Editing a minibinder against a bacterial fertility inhibition protein

The target is a bacterial fertility inhibition protein: MMFWNRNKKEKAAAGNEKNRFDHLLSVAEKLPVEALPDLIRAIVRPVQSDFLLAVAEEGTDARPDMTPQEFFFEGLIQVQSYEKMKEGELDGADYPLSLASDMVLPWPWSLTRYIDNVSHIGTRKGRPWKQDKINHYVDLWLPWRIGFVRGGNHSITAGILAGEGTVIPEHVYDMSWLFELVRTDGNHWFVDGQKAEAVKSGRSAAVFEIGRLLTEGAKNG

The starting binder is: MDEELRRYIALVDKGNPTDEEMKRMLDFLIERAEEIRAARRRGEPSGLSPDRIHDLQFLLGYLQGKPKVDPDILEQINDTFSRH

The predicted pose of the binder on its target:
């Protein structure tokens, strides 16, 4: 009884993620290419919110398990090529990120640092958020324009919550080469045409494929 | 150091480093950070090119997502690499 009930719930959850994926892609396909970044931000915003809240809600080390490298899927690391990332690297100075509006994903872990940074950082609190290039590091992944925080997680969290600040990314990677190797149908990820792991997040799968549409739209002008 | 750095990058690119391999990577990064900090205390350049710093930052980024690694240590190392 308990075993088959659990398996049925897992299949129902997978079906819900597939439905979410399909509906998001249906919307994306009806949008002009210039609007696709807005849809990506809408999908990623709940993920950003979860990252921003976990420590405040549940305490130190309560951050979500999802790492920046696993944002799309766990097996992405096996497809990642450092050499290809370096070949596609762009100048961070051309890609300033607004903490108020861009999808910068900090991953705070310390309740003490959370309280301290949120208490003191922000124009309303007398300390406007400013990038400290020694402490604030963001890697930007294109075409999705998602910023993964490598350093300054609590300070960047405070900036996002205060709705202010600009970050020059440390590295900007054009990851569009992934689209030649990876795709998803909302049920499974496929690597080099071979079925790989099941989709755990229909949102993450949708973001990936919307990036493909964005890249294809840019080429067609 | 270039050879060891290349081996760790290849290990990450291949995927699925063991816990022991990740611990060795972390120790390697700690040692590189200590060397940079020591050079800074002496008022000397670290001797590391921007490309090597980028390589070290790539390895560090991989470790940032691992629950077995103290995030405070990782941020201290990252602060050191970025001050280069």

All structures and binding effects here are computed rather than measured, and could be mistaken.

1. Q: The binder's E75, in helix 4, lies against target W109, forms a salt bridge with R113 and hydrogen-bonds to the backbone of G152 and N153. Should E75->A be considered a predicted gain in binding? A: No, it is predicted to lose heavily, and the starting design stays. The variant cannot be placed reliably on the target. Alanine has neither charge nor reach, so glutamate's polar contacts are probably an anchor.

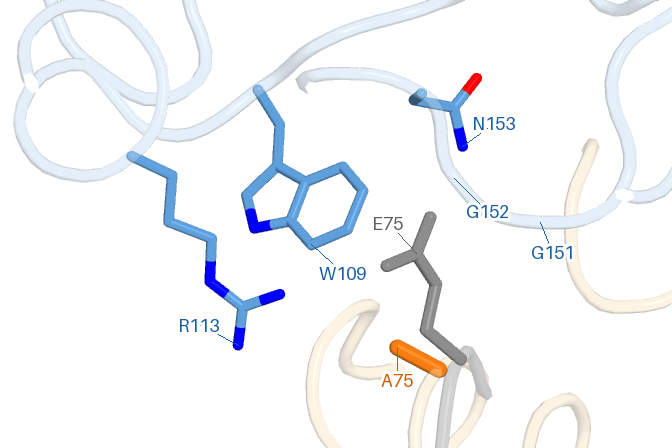
E75->A laid onto the earlier pose near target W109, R113, G152 and N153, with the old side chain gray, the new one orange and target residues blue. Only one of the repeated predictions is pictured each time, with dashes for its possible hydrogen bonds; only those that persist from model to model count as bonds in the text.

2. Q: Binder D55, in helix 3, touches and hydrogen-bonds to target Y82, while R83, in helix 4, rests on target I134. What is D55->E/R83->H likely to do to binding? A: Likely nothing, and neither edit is kept. E55 still touches Y82 but loses the hydrogen bonding. H83 nestles against target K133, I134 and Y137 and hydrogen-bonds to them, so gains and losses may cancel.

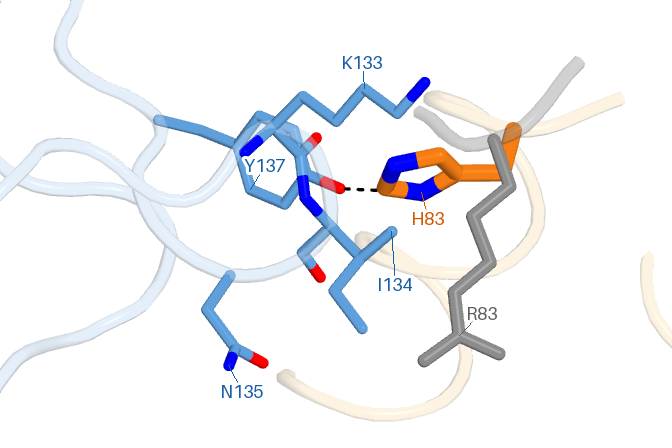
R83->H beside target K133, I134 and Y137.

3. Q: Binder I9, in helix 1, leans on target Y82, and E75 pairs with target R113. Does I9->V/E75->V hurt predicted binding? A: Yes, badly, and no dependable complex emerges. Valine cannot make the salt bridge, which in light of step 1 could explain the loss whatever I9->V does.

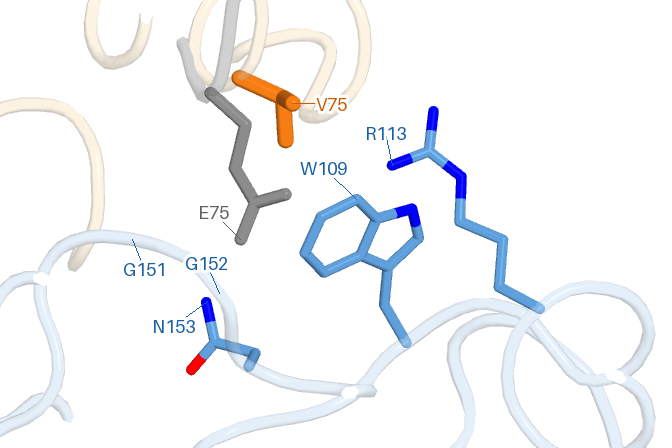
E75->V laid onto the earlier pose near target W109, R113 and N153.

4. Q: Binder K14, in helix 1, only grazes target Q78. Would K14->Q likely compromise the binder's hold? A: Yes, the predicted hold weakens and the binder's position becomes uncertain. The edit removes a positive charge, but so faint a contact does not explain the result.

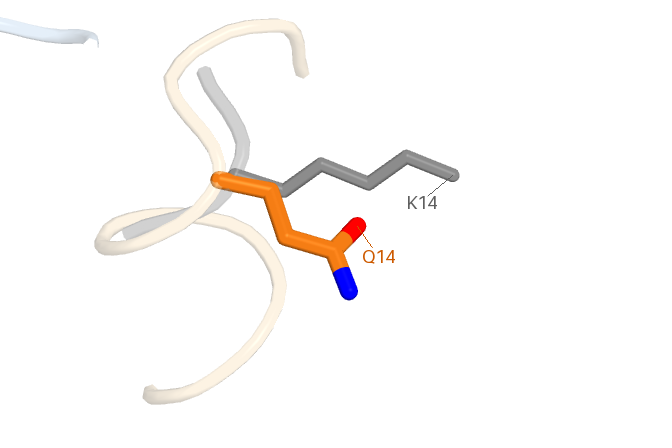
K14->Q, with no target residue close enough to be drawn.

5. Q: In helix 1, binder V12 brushes target I77, while D13 touches target S81 and Y82 and hydrogen-bonds to the Y82 backbone. Could you say whether V12->A/D13->E is predicted to be favourable? A: It is unfavourable, and the modelled placement is unreliable. The longer glutamate may misplace the backbone hydrogen bond, though the smaller alanine could also be responsible.

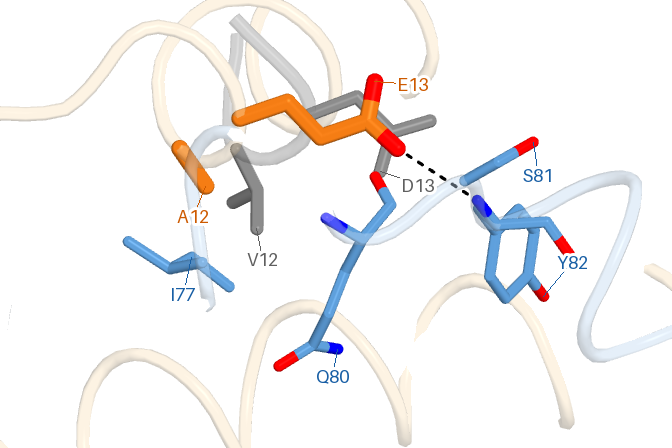
V12->A/D13->E near target I77, S81 and Y82.

6. Q: Binder E75 sits against target W109 and R113, and R83 against target I134. Should E75->L/R83->K count as a predicted gain? A: No, it is a large predicted loss, with no clear binding arrangement. Lysine retains the charge at 83, whereas leucine offers roughly glutamate's bulk without its carboxylate, making position 75 the likelier cause.

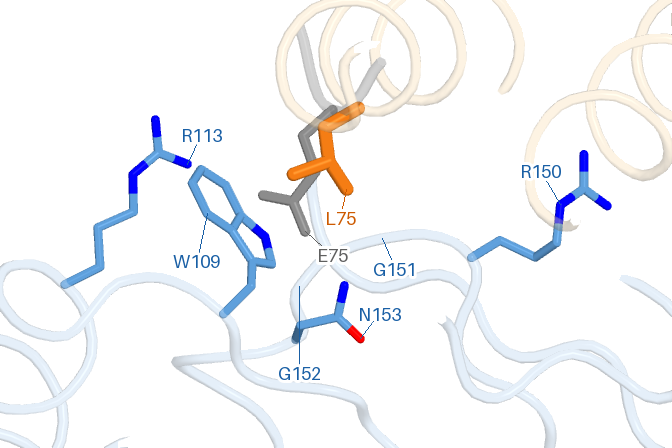
E75->L near target W109, R113, G152 and N153.

7. Q: Binder N78 hydrogen-bonds to the backbone of target R150, one helical turn from E75 and its salt bridge. What is E75->V/N78->W likely to do to binding? A: Likely diminish it greatly, with the binder finding no settled position. Losing E75 is probably enough, so this says little about tryptophan at 78.

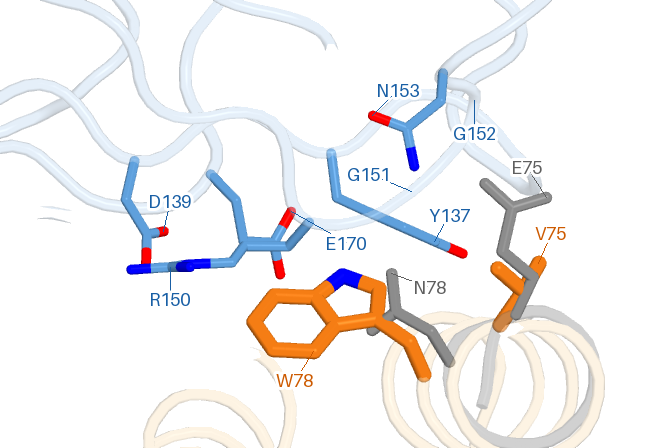
E75->V/N78->W near target Y137, R150, G152 and N153.

8. Q: Binder Q57, in helix 3, hydrogen-bonds to target E170 and H171, and R83 contacts target I134. Does Q57->Y/R83->T hurt modelled binding? A: Yes, severely, leaving no trustworthy complex. A rigid ring may fit poorly where glutamine reached polar partners, and threonine may be too short for I134. The two effects cannot be separated.

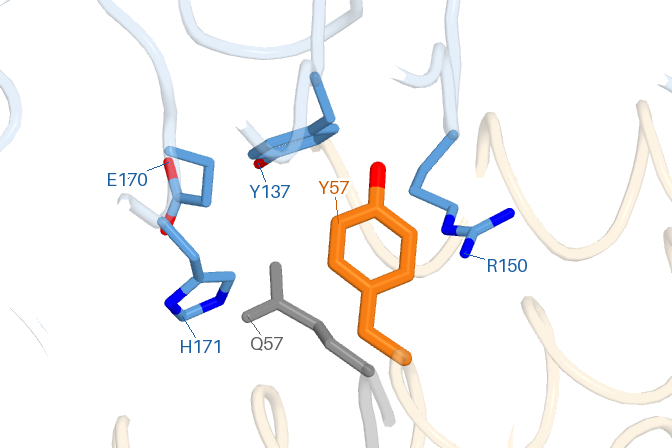
Q57->Y near target Y137, R150, E170 and H171.

9. Q: Binder I9 touches target Y82, while D72, in helix 4, lies on target W109 and forms a salt bridge with R113. Would I9->L/D72->A likely compromise the hold? A: Yes, a large loss is predicted, and the docking is uncertain. Alanine removes an acidic partner of R113, echoing step 1, although the reshaped side chain at 9 may contribute.

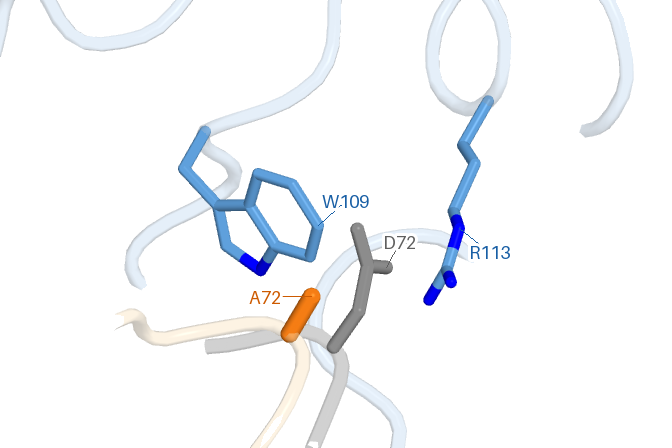
D72->A beside target W109 and R113.

10. Q: Binder Q64, in helix 3, rests against target R150 and hydrogen-bonds to its backbone. Is Q64->D predicted to be a favourable change? A: No, strongly unfavourable, with no convincing placement. An acid beside arginine might seem attractive, but aspartate is shorter and lacks an amide to donate a hydrogen bond, so it probably cannot reproduce the backbone contact.

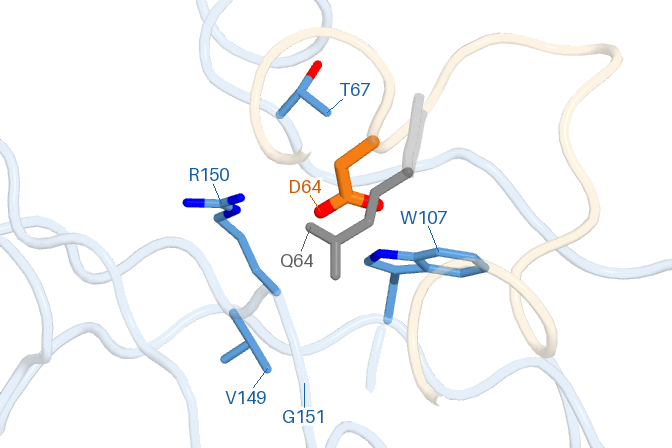
Q64->D near target W107, V149, R150 and G151.

11. Q: In helix 4, binder D79 skims target I134, N135 and Y137, while S82 touches I134 and Y137. Should D79->N/S82->R be considered a predicted gain? A: Yes, it gains predicted binding and becomes the best design so far. R82 keeps those contacts, hydrogen-bonds to the backbone of target K133, I134 and H136, and forms a salt bridge with E170. N79 remains peripheral. Arginine's reach and charge look like the explanation, though neither edit is tested alone.

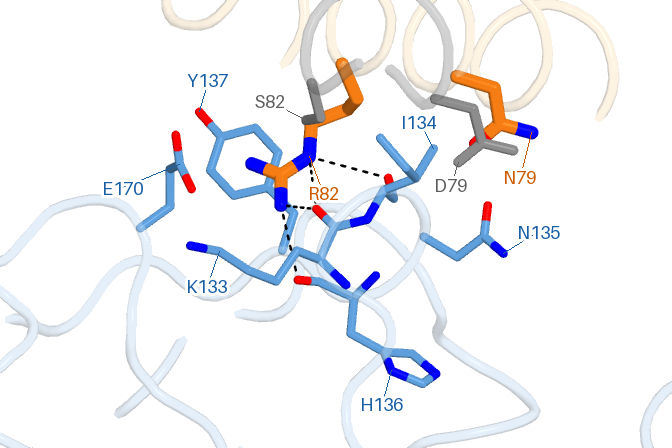
D79->N/S82->R among target K133, I134, H136, Y137 and E170.

12. Q: In this new best design, binder D13 touches target S81 and hydrogen-bonds to the Y82 backbone, and E75 still meets target W109 and R113. What is D13->Y/E75->F likely to do to binding? A: Likely diminish it sharply, and the complex is poorly defined. Both acids give way to bulky rings, and any stacking of phenylalanine on W109 apparently cannot make up for the lost polar contacts.

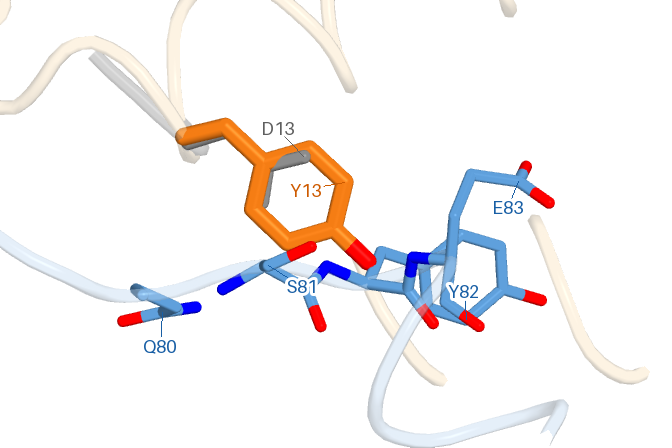
D13->Y laid onto the earlier pose near target Q80, S81, Y82 and E83.

13. Q: Binder D13 engages the backbone of target Y82, and N16, in a loop, just reaches target I77. Does D13->V/N16->W hurt predicted binding? A: Yes, greatly, and the binder has no reliable seat. Valine's side chain cannot hydrogen-bond, and tryptophan may crowd the edge. Every replacement of D13 has lost, but always alongside another edit.

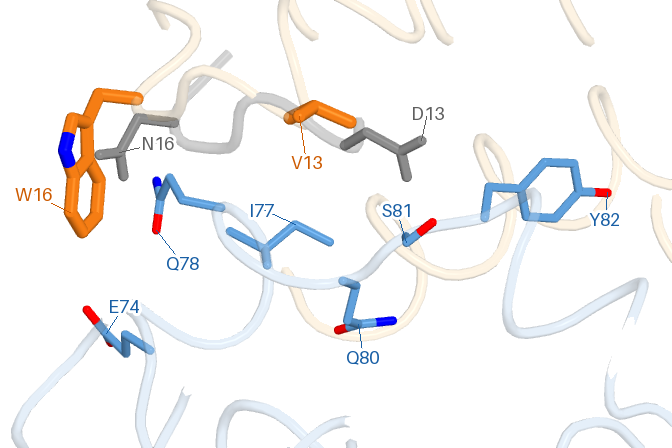
D13->V/N16->W near target I77, Q78, S81 and Y82.

14. Q: Binder H54, in helix 3, touches target K86 and H171 and hydrogen-bonds to Y173, while N78 now only skirts target Y137, R150 and G151. Would H54->R/N78->L likely compromise the hold? A: Unlikely; the predicted hold tightens greatly, and both edits join the best design so far. R54 stays against K86 and trades the Y173 bond for a salt bridge with target E89. L78 settles onto Y137 and R150, and binder N79 now meets I134, though Q57 and Q64 lose some packing. The charge pair and the nonpolar cover for a tyrosine ring may both help.

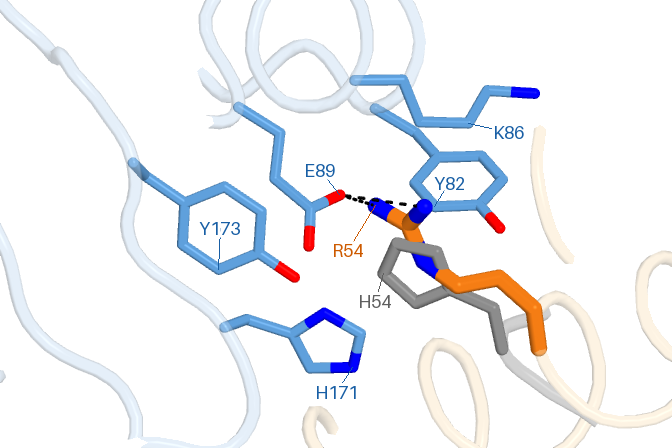
H54->R among target K86, E89, H171 and Y173.

15. Q: Binder V69, in the loop before helix 4, makes only glancing contact with target R63. Is V69->G predicted to be favourable? A: It is neutral and is not kept. G69 is similarly remote from R63. Binder Q57 gains contact with target Y137, and E75 with G151 and N153, to no net benefit. The valine side chain probably contributes little.

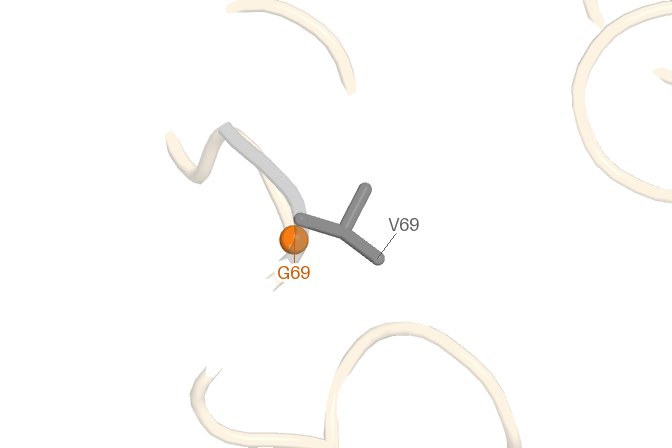
V69->G, with no target residue near enough to show.

16. Q: Binder K66, in the same loop, forms a salt bridge with target E70. Should K66->S be considered a predicted gain? A: No, predicted binding is about level, so lysine stays. S66 loses the bridge and only brushes target R63, while binder P71 picks up target W107. A charge pair on a loop at the rim may be worth little, since water competes for both partners.

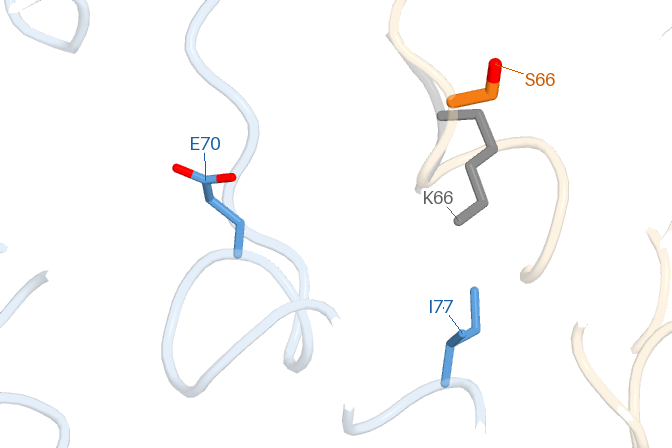
K66->S near target E70 and I77.

17. Q: Binder I9 and D55 both touch target Y82, and D55 also hydrogen-bonds to it. What is I9->L/D55->W likely to do to binding? A: Likely diminish it substantially, with no credible complex. Glutamate at 55 gave up hydrogen bonding in step 2 without an overall loss, so tryptophan's bulk is a more plausible culprit than the missing bond. I9->L also appears in step 9 and could share the blame.

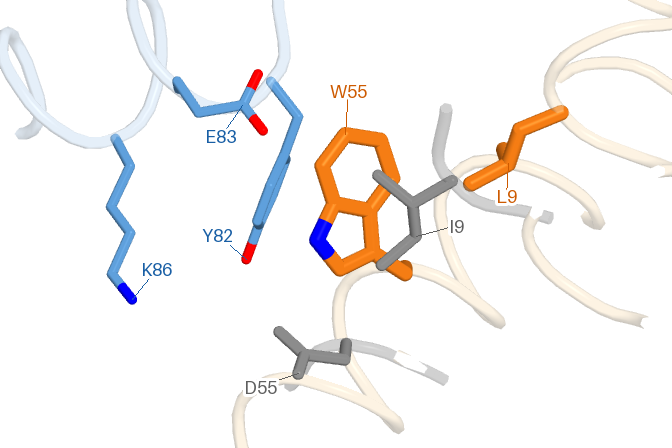
I9->L/D55->W near target Y82, E83 and K86.

18. Q: Binder Q57 now hydrogen-bonds to target R150 through its own backbone. Does Q57->E hurt predicted binding? A: No, it helps, and the edit is kept. E57 retains that bond while resting on target Y137 and hydrogen-bonding to it. A carboxylate is a good acceptor for a tyrosine hydroxyl, which probably explains the gain. Meanwhile, binder K66 loses its bridge to E70, L78 its contact with R150, and R82 its bond to the I134 backbone.

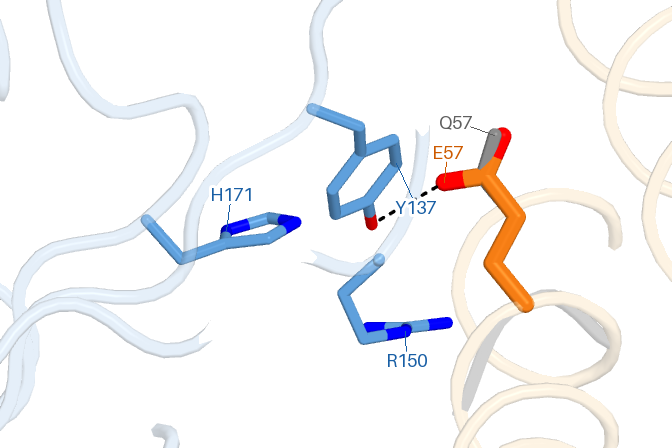
Q57->E beside target Y137, R150 and H171.

The best design overall carries H54->R/Q57->E/N78->L/D79->N/S82->R. It is predicted to bind far better than the start, and its interface is modelled with confidence.

Its sequence is: MDEELRRYIALVDKGNPTDEEMKRMLDFLIERAEEIRAARRRGEPSGLSPDRIRDLEFLLGYLQGKPKVDPDILEQILNTFRRH

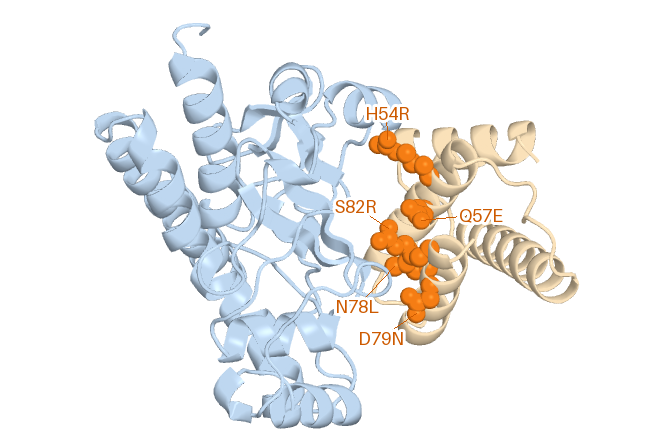
The whole final complex, with the target pale blue, the binder pale orange and the side chains that differ from the start as orange spheres.

The predictions favour acidic side chains at binder positions 72 and 75, facing target W109 and R113, with P71 against target R63 and W109. The evidence is firmest for E75, since every nonpolar replacement accompanies a large predicted loss. They also favour glutamine at 64, whose length and amide seem suited to the backbone of target R150.

Around target Y137, the favoured binder has glutamate at 57 for hydrogen bonding, leucine at 78 for nonpolar contact, and arginine at 82 reaching target E170 and the K133 backbone. Binder R83 covers target I134, and R54 pairs with target E89. Among the retained edits, only Q57->E is tested alone. Target Y82 is held by the binder's nonpolar I9 and F58 and its short acids D13 and D55, although the support there comes from contacts and paired edits.

The predictions argue against removing the acids facing target R113, putting aspartate at binder position 64 or swapping K14 for glutamine. Less certainly, they discourage large rings at binder positions 13, 55 and 57. Binder loop positions 66 and 69 tolerate the smaller residues tried, with no predicted gain.